Student: What is the target?

Tutor: A thioredoxin from Chloroflexota, or possibly one domain of the protein. The site covers its active-site motif, a neighbouring helix and nearby loops.

Student: Here is the target: MSEVNYVTKDKFKEDVLEAGTPILIDFTADWCGPCKMMAPVLAELAKEWEGKIKILKLDVDENKEIAARYGVMSIPTLMLFVNGEVAERLTGYKPKKKLIKKFREYIN

And the starting design, an 83-residue minibinder: DNEEIEEAIRIFKESKEKFEKATKEQARMWLESLFIAGMDDDDEEKYEKILKEYAKKLDELLKKGDNKKAFNFLVDVFIKFLQ

Predicted structure:
Amino acid sequence: MSEVNYVTKDKFKEDVLEAGTPILIDFTADWCGPCKMMAPVLAELAKEWEGKIKILKLDVDENKEIAARYGVMSIPTLMLFVNGEVAERLTGYKPKKKLIKKFREYIN
Amino acid sequence: DNEEIEEAIRIFKESKEKFEKATKEQARMWLESLFIAGMDDDDEEKYEKILKEYAKKLDELLKKGDNKKAFNFLVDVFIKFLQ
């Protein structure tokens, strides 16, 4: 079963900006109840999207500089990086079907 | 569908203790996240007034120290808008 790993500021360039595949970042925090609601959905999608979109988590309290850089003002926020650029952004809890619909073009 | 929603509610209710320790700003983020769960991206103006009304209600409950009622209010918001 695929688990969604954390990325930190020290590895952000290597693991996100220089990645060869689209990277979906889940901006989250330990205190965030709605973020917890989305976690199992993202774990399912990480498995289904293996090889197409890689999903990582970023803790906004531990990485405030990155959250500020990308204008993350509310969590959860999903942000898709393609070739080091933000391609899509989605804020708030979303059920699985809406996440699939939002990111469909990057999978096929 | 109904199973995903029921599971989401169950997981959310497990966060009650974290909510009781949340700052006012964090609590407002919870509300916003749950409020827009069922809404389409282009409905921003339509829901802005309603969201402001719900934010005032949440603030009132938190100011009174009614954290349990505030949490239940968020559960009700989630159920109401996740259709």
């Amino acid at each position: 079963m695929s688990e969604v790993n954390y990325v930190t500021k020290d590895k952000f360039k290597e693991d996100v900006l220089e990645a060869g595949t689209p990277i979906l970042i889940d901006f989250t925090a330990d205190w965030c109840g709605p973020c917890k609601m989305m976690a199992p959905v993202l774990a399912e999608l990480a498995k289904e999207w293996e090889g197409k979109i890689k999903i990582l988590k970023l803790d906004v309290d531990e990485n405030k500089e990155i959250a500020a850089r990308y204008g993350v003002m509310s969590i959860p926020t999903l942000m898709l990086f393609v070739n080091g650029e933000v391609a899509e952004r989605l804020t708030g809890y979303k059920p699985k079907k809406k996440l699939i619909k939002k990111f469909r073009e990057y999978i096929n | 569908d109904n199973e995903e929603i029921e599971e989401a509610i169950r997981i959310f209710k497990e966060s009650k203790e974290k909510f009781e320790k949340a700052t006012k700003e964090q609590a407002r983020m919870w509300l916003e996240s749950l409020f827009i769960a069922g809404m389409d991206d282009d409905d921003e103006e339509k829901y802005e007034k309603i969201l402001k009304e719900y934010a005032k209600k949440l603030d009132e409950l938190l100011k009174k120290g009614d954290n349990k009622k505030a949490f239940n209010f968020l559960v009700d918001v989630f159920i109401k808008f996740l259709q």

How do they meet?

Tutor: The binder's first, second and fourth helices cover the target's Trp31, Pro34, Met37 and Tyr93. All structures and outcomes here are model-based predictions, untested by experiment. Each step mutates the incumbent, the best binder so far.

Student: The first step puts aspartate in place of Glu4, leucine in place of Ala37 and serine in place of Phe78. Helix 1's Glu4 touches target Pro95 and hydrogen-bonds to Lys96's backbone; helix 2's Ala37 touches Tyr93; helix 4's Phe78 touches Met37 and Tyr93. Does this outperform the start?

Tutor: No, it is predicted to underperform badly, with no reliable pose. Serine may leave a hydrophobic gap, or leucine may crowd the tyrosine.

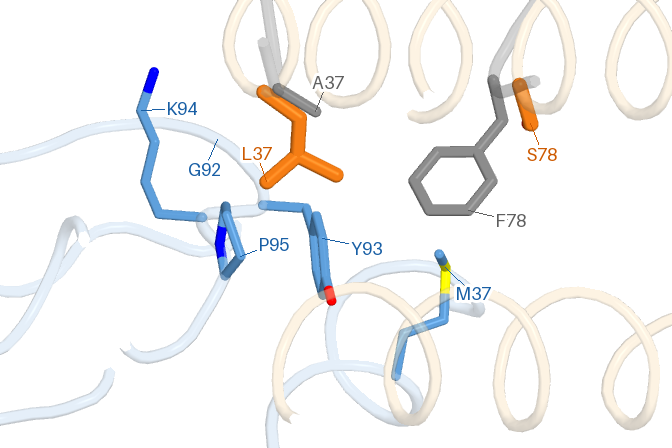
Leu37 and Ser78, laid onto the earlier pose near target Met37 and Tyr93, with old side chains gray, new ones orange and target residues blue. Here and below, any dashes link polar atoms that lie close in one sampled model; only those that persist from model to model count as bonds in the text.

Student: Evaluate leucine in place of Phe12 and alanine in place of Ile36. Helix 1's Phe12 lies against target Gly33, Pro34 and Met37; helix 2's Ile36 makes a backbone hydrogen bond to Lys94.

Tutor: It probably outperforms the start by far, and becomes the incumbent. Leu12 touches only Met37, Ala36 keeps the backbone bond, and binder Met39 gains one to Lys94. Smaller side chains may let the backbones settle closer, though neither mutation is isolated.

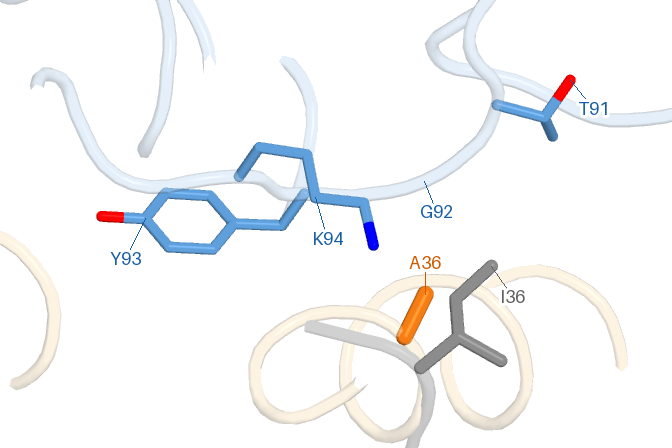
Alanine in place of Ile36, beside target Thr91 to Lys94.

Student: Take lysine in place of Leu12, which touches target Met37, and methionine in place of helix 2's Leu34, which touches Pro34 and Met37. Would that outcompete the incumbent?

Tutor: No, plausibly it would lose heavily. The complex cannot be placed with confidence. Burying lysine's charge against methionine could be costly, but Met34 may contribute.

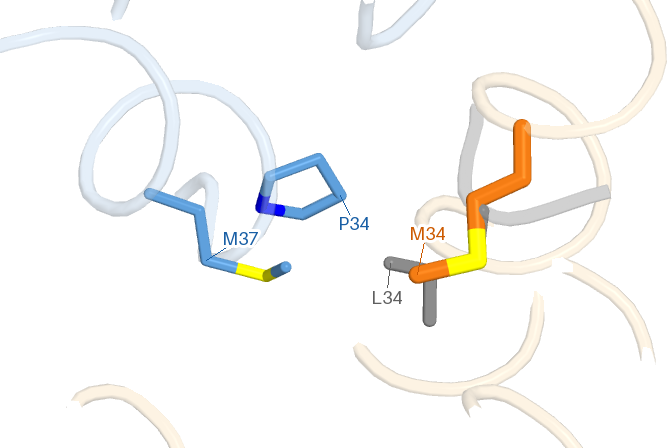
Methionine in place of Leu34, with target Pro34 and Met37.

Student: How do glutamate in place of Gln26 and histidine in place of Ala37 look? In helix 2, Gln26 rests on target Trp31, while Ala37 touches Tyr93 and bonds through its backbone to Tyr93 and Lys98.

Tutor: Poor; predicted binding deteriorates. Both still touch those partners, but the backbone bond to Tyr93 goes, along with binder Met39's backbone bonds and Asp40's salt bridge to target Lys98. Histidine's bulk may pry this edge open.

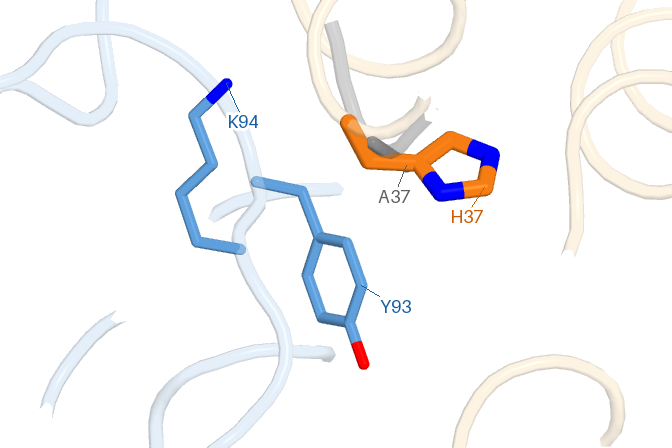
Histidine in place of Ala37, near target Tyr93 and Lys94.

Student: In helix 1, try arginine in place of Glu4, glutamine in place of Ala8 and valine in place of Ile11. Glu4 meets target Val41, Pro95 and Lys96; Ala8 meets Tyr93; Ile11 meets Lys36, Met37 and Pro40. Does this outperform the incumbent?

Tutor: No, it is expected to underperform severely, and its docking is uncertain. Arginine near the target's lysines could be repelled, but the whole face changes at once.

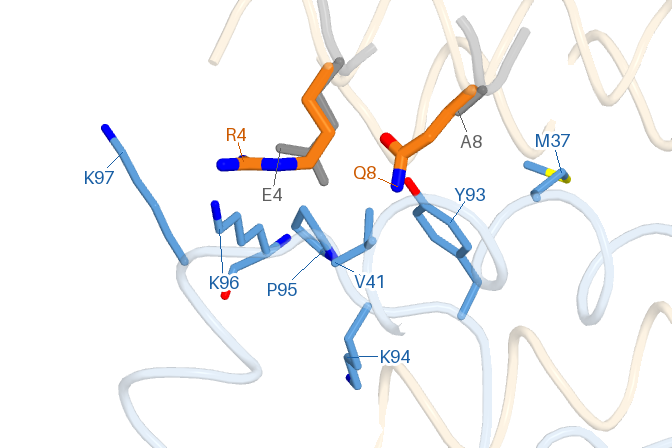
Arg4 and Gln8, laid onto the earlier pose near target Tyr93, Pro95 and Lys96.

Student: Evaluate arginine in place of Glu7, lysine in place of Met39 and leucine in place of Phe73. Only Met39, in a loop, has steady contacts: backbone bonds to target Lys94 and Lys98.

Tutor: It probably outperforms the incumbent, and replaces it. From helix 1, Arg7 reaches target Pro40 and forms a salt bridge with Glu44. Lys39 only grazes Lys98, and Leu73 stays off the interface. Binder Ser33 trades its hydrogen bond to Tyr93's backbone for Ile75's, and Asp40 loses its bridge. The new charge pair may outweigh the losses, though it isn't tested alone.

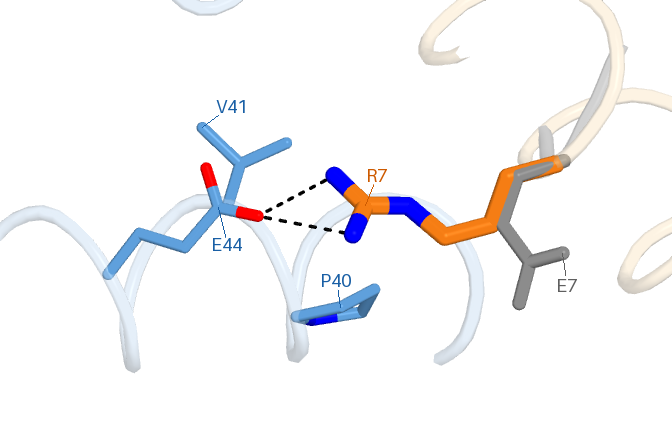
Arginine in place of Glu7, with target Pro40, Val41 and Glu44.

Student: Would proline in place of Glu4, with leucine in place of Phe78, outcompete the incumbent? Glu4 still bonds to target Lys96's backbone, and Phe78 covers Met37 and Tyr93.

Tutor: No, plausibly it would lose by a wide margin, lacking any dependable pose. Proline cannot make that side-chain bond, and leucine may cover the patch less fully.

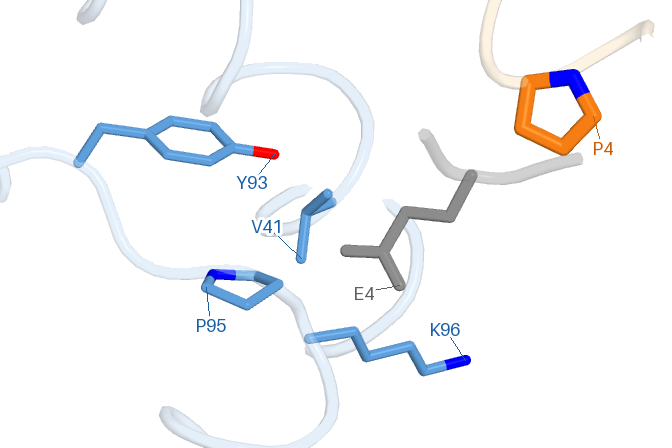
Proline in place of Glu4, near target Val41, Pro95 and Lys96.

Student: How do arginine in place of Leu12 and valine in place of Gln26 look? The old residues touch target Met37 and Trp31, respectively.

Tutor: Poor; predicted binding deteriorates sharply, and no clear arrangement emerges. Again a charge may be unwelcome against Met37, while valine also suits helices poorly.

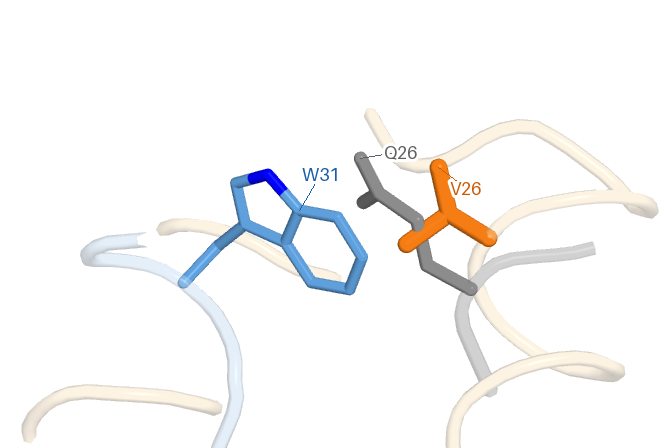
Valine in place of Gln26, beside target Trp31.

Student: Next come glutamate in place of Arg7, serine in place of Glu48 and aspartate in place of Asn72. Arg7 meets target Pro40 and Glu44; the others, in helices 3 and 4, have no lasting contact. Does this outperform the incumbent?

Tutor: No, it is modelled as far weaker, with an unsettled pose. Glu7 may repel target Glu44, yet earlier designs dock with it, so that is probably not the whole explanation.

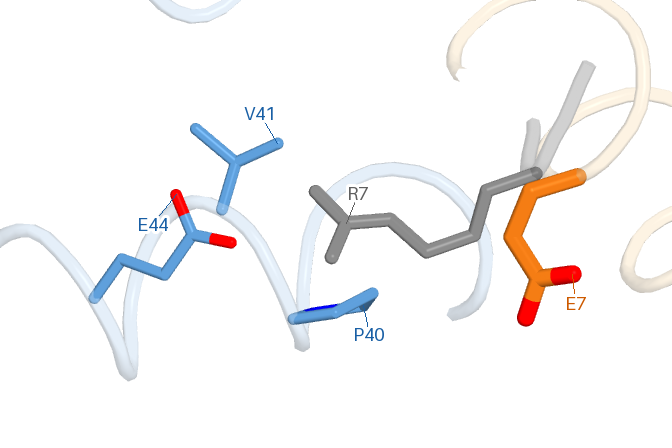
Glutamate in place of Arg7, near target Pro40 and Glu44.

Student: Evaluate histidine in place of Leu12 and valine in place of Phe78. Both old residues touch target Met37, and Phe78 also touches Tyr93.

Tutor: It probably underperforms the incumbent greatly, and its placement is unreliable. A polar ring and a smaller side chain could each weaken the hydrophobic cover over Met37.

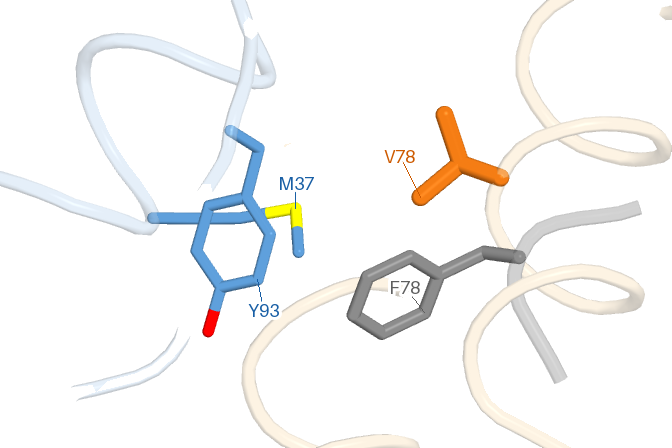
Valine in place of Phe78, with target Met37 and Tyr93.

Student: Consider proline in place of Ala8, lysine in place of Gln26 and proline in place of helix 4's Leu82. Ala8 brushes target Met37 and Tyr93, Gln26 rests on Trp31, and Leu82 brushes Tyr93. Would this outcompete the incumbent?

Tutor: No, plausibly it would lose. Pro8 and Lys26 keep similar contacts, while Pro82 drifts away. Despite small gains elsewhere, binder Glu4 loses target Val41, Pro95 and its bond to Lys96, suggesting that proline distorts helix 1.

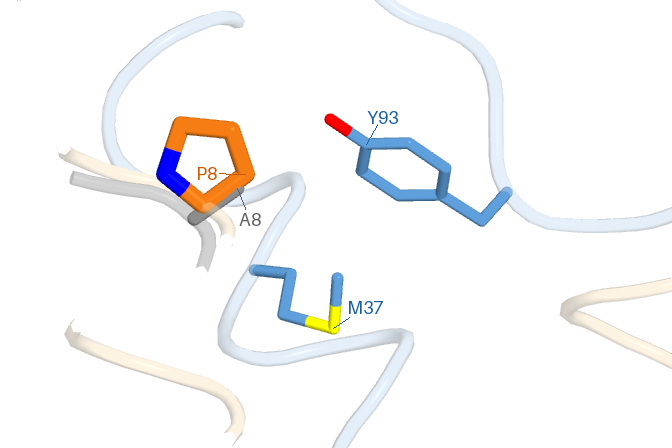
Proline in place of Ala8, near target Met37 and Tyr93.

Student: How do asparagine in place of Met29 and valine in place of Leu82 look? Helix 2's Met29 lies against target Trp31 and Ser74; Leu82 just reaches Tyr93.

Tutor: Promising: predicted binding improves, and this becomes the incumbent. Asn29 keeps both contacts and hydrogen-bonds to target Ser74 and Ile75's backbone, while binder Ser33 switches back to Tyr93. Val82 still only grazes Tyr93. A short amide seems to suit this loop's polar groups, although the mutations aren't separated.

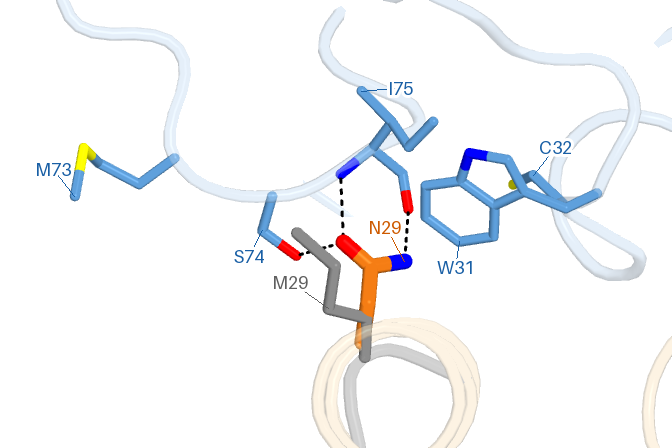
Asparagine in place of Met29, with target Trp31, Ser74 and Ile75.

Student: Now methionine in place of helix 1's Ser15, which skims target Gly33, and glutamate in place of Asp43, a loop residue without steady contact. Does this outperform the incumbent?

Tutor: No, it is predicted to underperform. Met15 presses on target Gly33 and Lys36, and binder Asp41 gains a bridge to Lys98, but hydrogen bonds from binder Lys18 to Asp30 and Asn29 to Ser74 disappear. The added bulk may shift the binder.

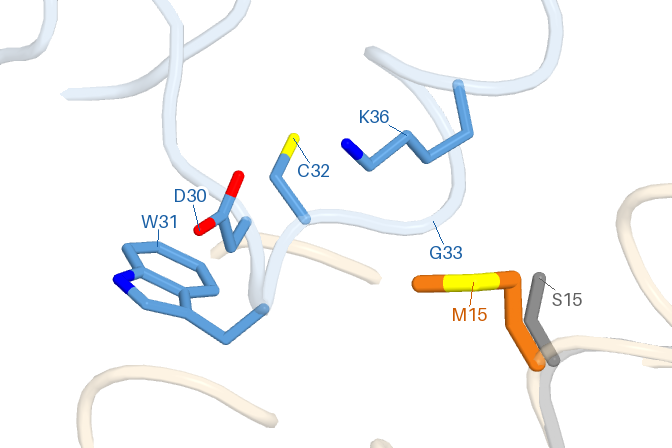
Methionine in place of Ser15, near target Gly33 and Lys36.

Student: Evaluate valine in place of Lys18 and leucine in place of Ala22. Helix 1's Lys18 bonds to target Asp30's backbone and lies against the like-charged Lys36; Ala22, in a loop, has no regular partner.

Tutor: It probably underperforms the incumbent by far. Val18 touches target Trp31 and Leu22 grazes it, but the Asp30 bond goes, as does binder Asn29's to Ser74. New salt bridges to target Lys98 don't compensate. Lysine's reach may matter more than its awkward charge.

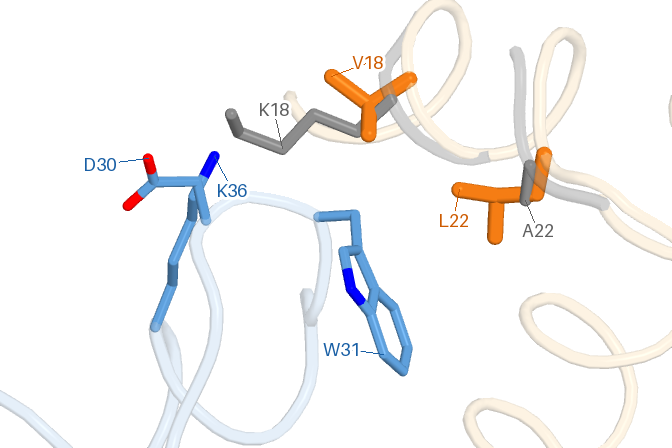
Val18 and Leu22, with target Asp30, Trp31 and Lys36.

Student: Take threonine in place of Lys18, histidine in place of Asn29 and glutamate in place of Lys39. Lys18 bonds to target Asp30, Asn29 to Ser74 and Ile75, and Lys39 skims Lys94. Would this outcompete the incumbent?

Tutor: No, plausibly it would lose badly. Thr18 touches target Trp31 instead, His29 keeps the Ile75 bond but not Ser74's, and Glu39 finds no partner. Those missing hydrogen bonds may explain the drop.

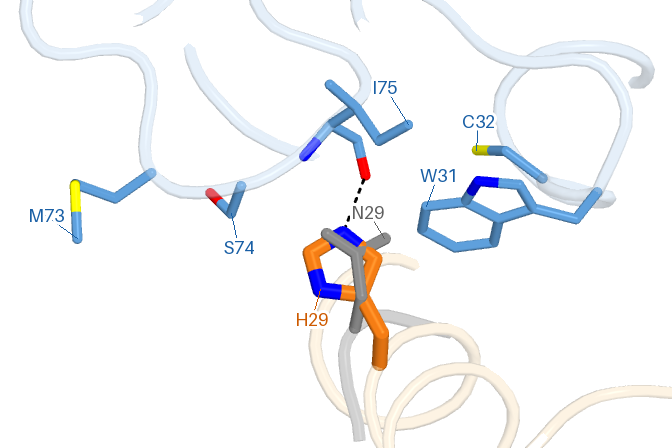
Histidine in place of Asn29, near target Ser74 and Ile75.

Student: How do tryptophan in place of Asn29 and glutamine in place of Gly38 look? Asn29 sits against target Trp31, Ser74 and Ile75; helix 2's Gly38 brushes Lys98.

Tutor: Poor; expected binding deteriorates greatly. Trp29 touches target Met73 and Ser74 without asparagine's hydrogen bonds, Gln38 merely brushes Lys98, and binder Lys18 releases Asp30. The ring seems too large for this spot.

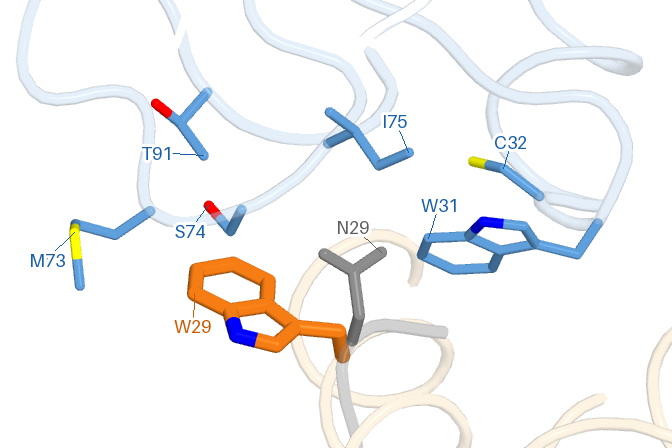
Tryptophan in place of Asn29, near target Met73, Ser74 and Ile75.

Student: Try methionine in place of Ser15, proline in place of Glu17 and valine in place of Lys18. Along helix 1, Ser15 skims target Gly33, Glu17 has no steady partner, and Lys18 bonds to Asp30. Does this outperform the incumbent?

Tutor: No, it is predicted to underperform. Met15 meets target Gly33 and Lys36, Val18 meets Trp31, and Pro17 stays clear. Hydrogen bonds to target Asp30, Ser74 and Tyr93 are lost. The contacts don't explain why this fares less badly than the earlier Val18 variant.

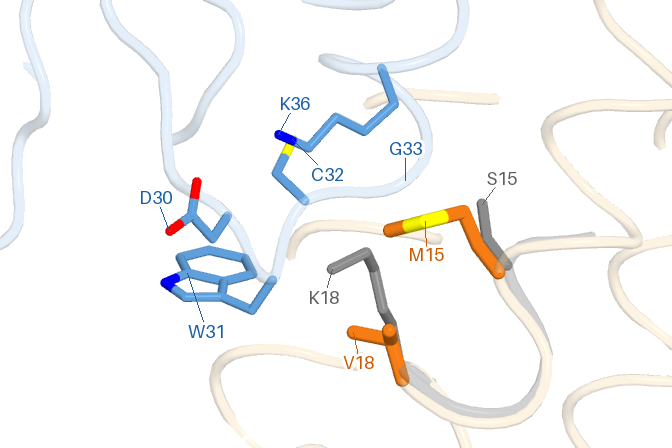
Met15 and Val18, near target Trp31, Gly33 and Lys36.

Student: Evaluate phenylalanine in place of both Leu12, which touches target Met37, and Gln26, which touches Trp31.

Tutor: It probably underperforms the incumbent by a long way, with no trustworthy pose. The start docks with Phe12, so crowding by Phe26, or the combination, may be responsible.

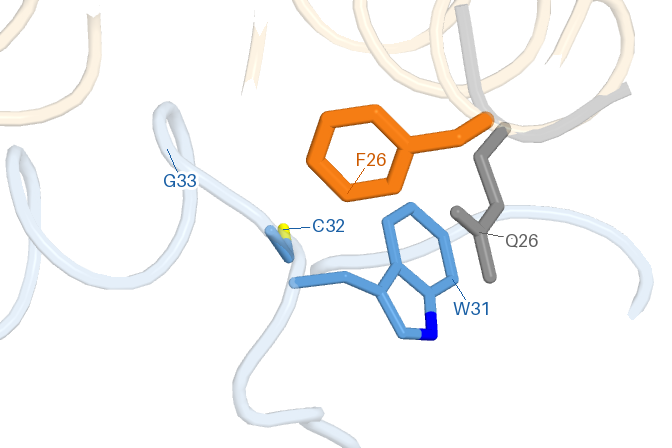
Phe26, laid onto the earlier pose beside target Trp31 to Gly33.

Student: Which design is best overall?

Tutor: The incumbent carrying Arg7, Leu12, Asn29, Ala36, Lys39, Leu73 and Val82, predicted to bind far better than the start, with a confident interface: DNEEIERAIRILKESKEKFEKATKEQARNWLESLFAAGKDDDDEEKYEKILKEYAKKLDELLKKGDNKKAFNLLVDVFIKFVQ

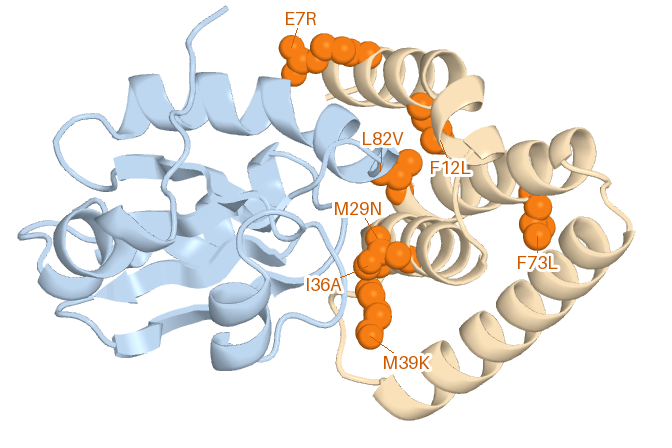
The final complex, target pale blue and binder pale orange, with side chains that differ from the start as orange spheres.

Student: So what does this target want?

Tutor: The predictions favor hydrophobic cover over its Pro34, Met37 and Tyr93, supplied by binder Ile11, Leu12, Trp30, Leu34 and Phe78. They favor alanines at binder positions 36 and 37, where backbone meets backbone. Around that core, they favor polar side chains of suitable reach: binder Glu4 to the target's Lys96 backbone, Arg7 to Glu44, Lys18 to Asp30's backbone, and Asn29 to Ser74 and Ile75.

They disfavor charged or polar residues at binder position 12, shrinking Phe78, shortening Lys18, prolines in helix 1 and added bulk at 15, 29 or 37. Since every step combines mutations, each preference remains an inference.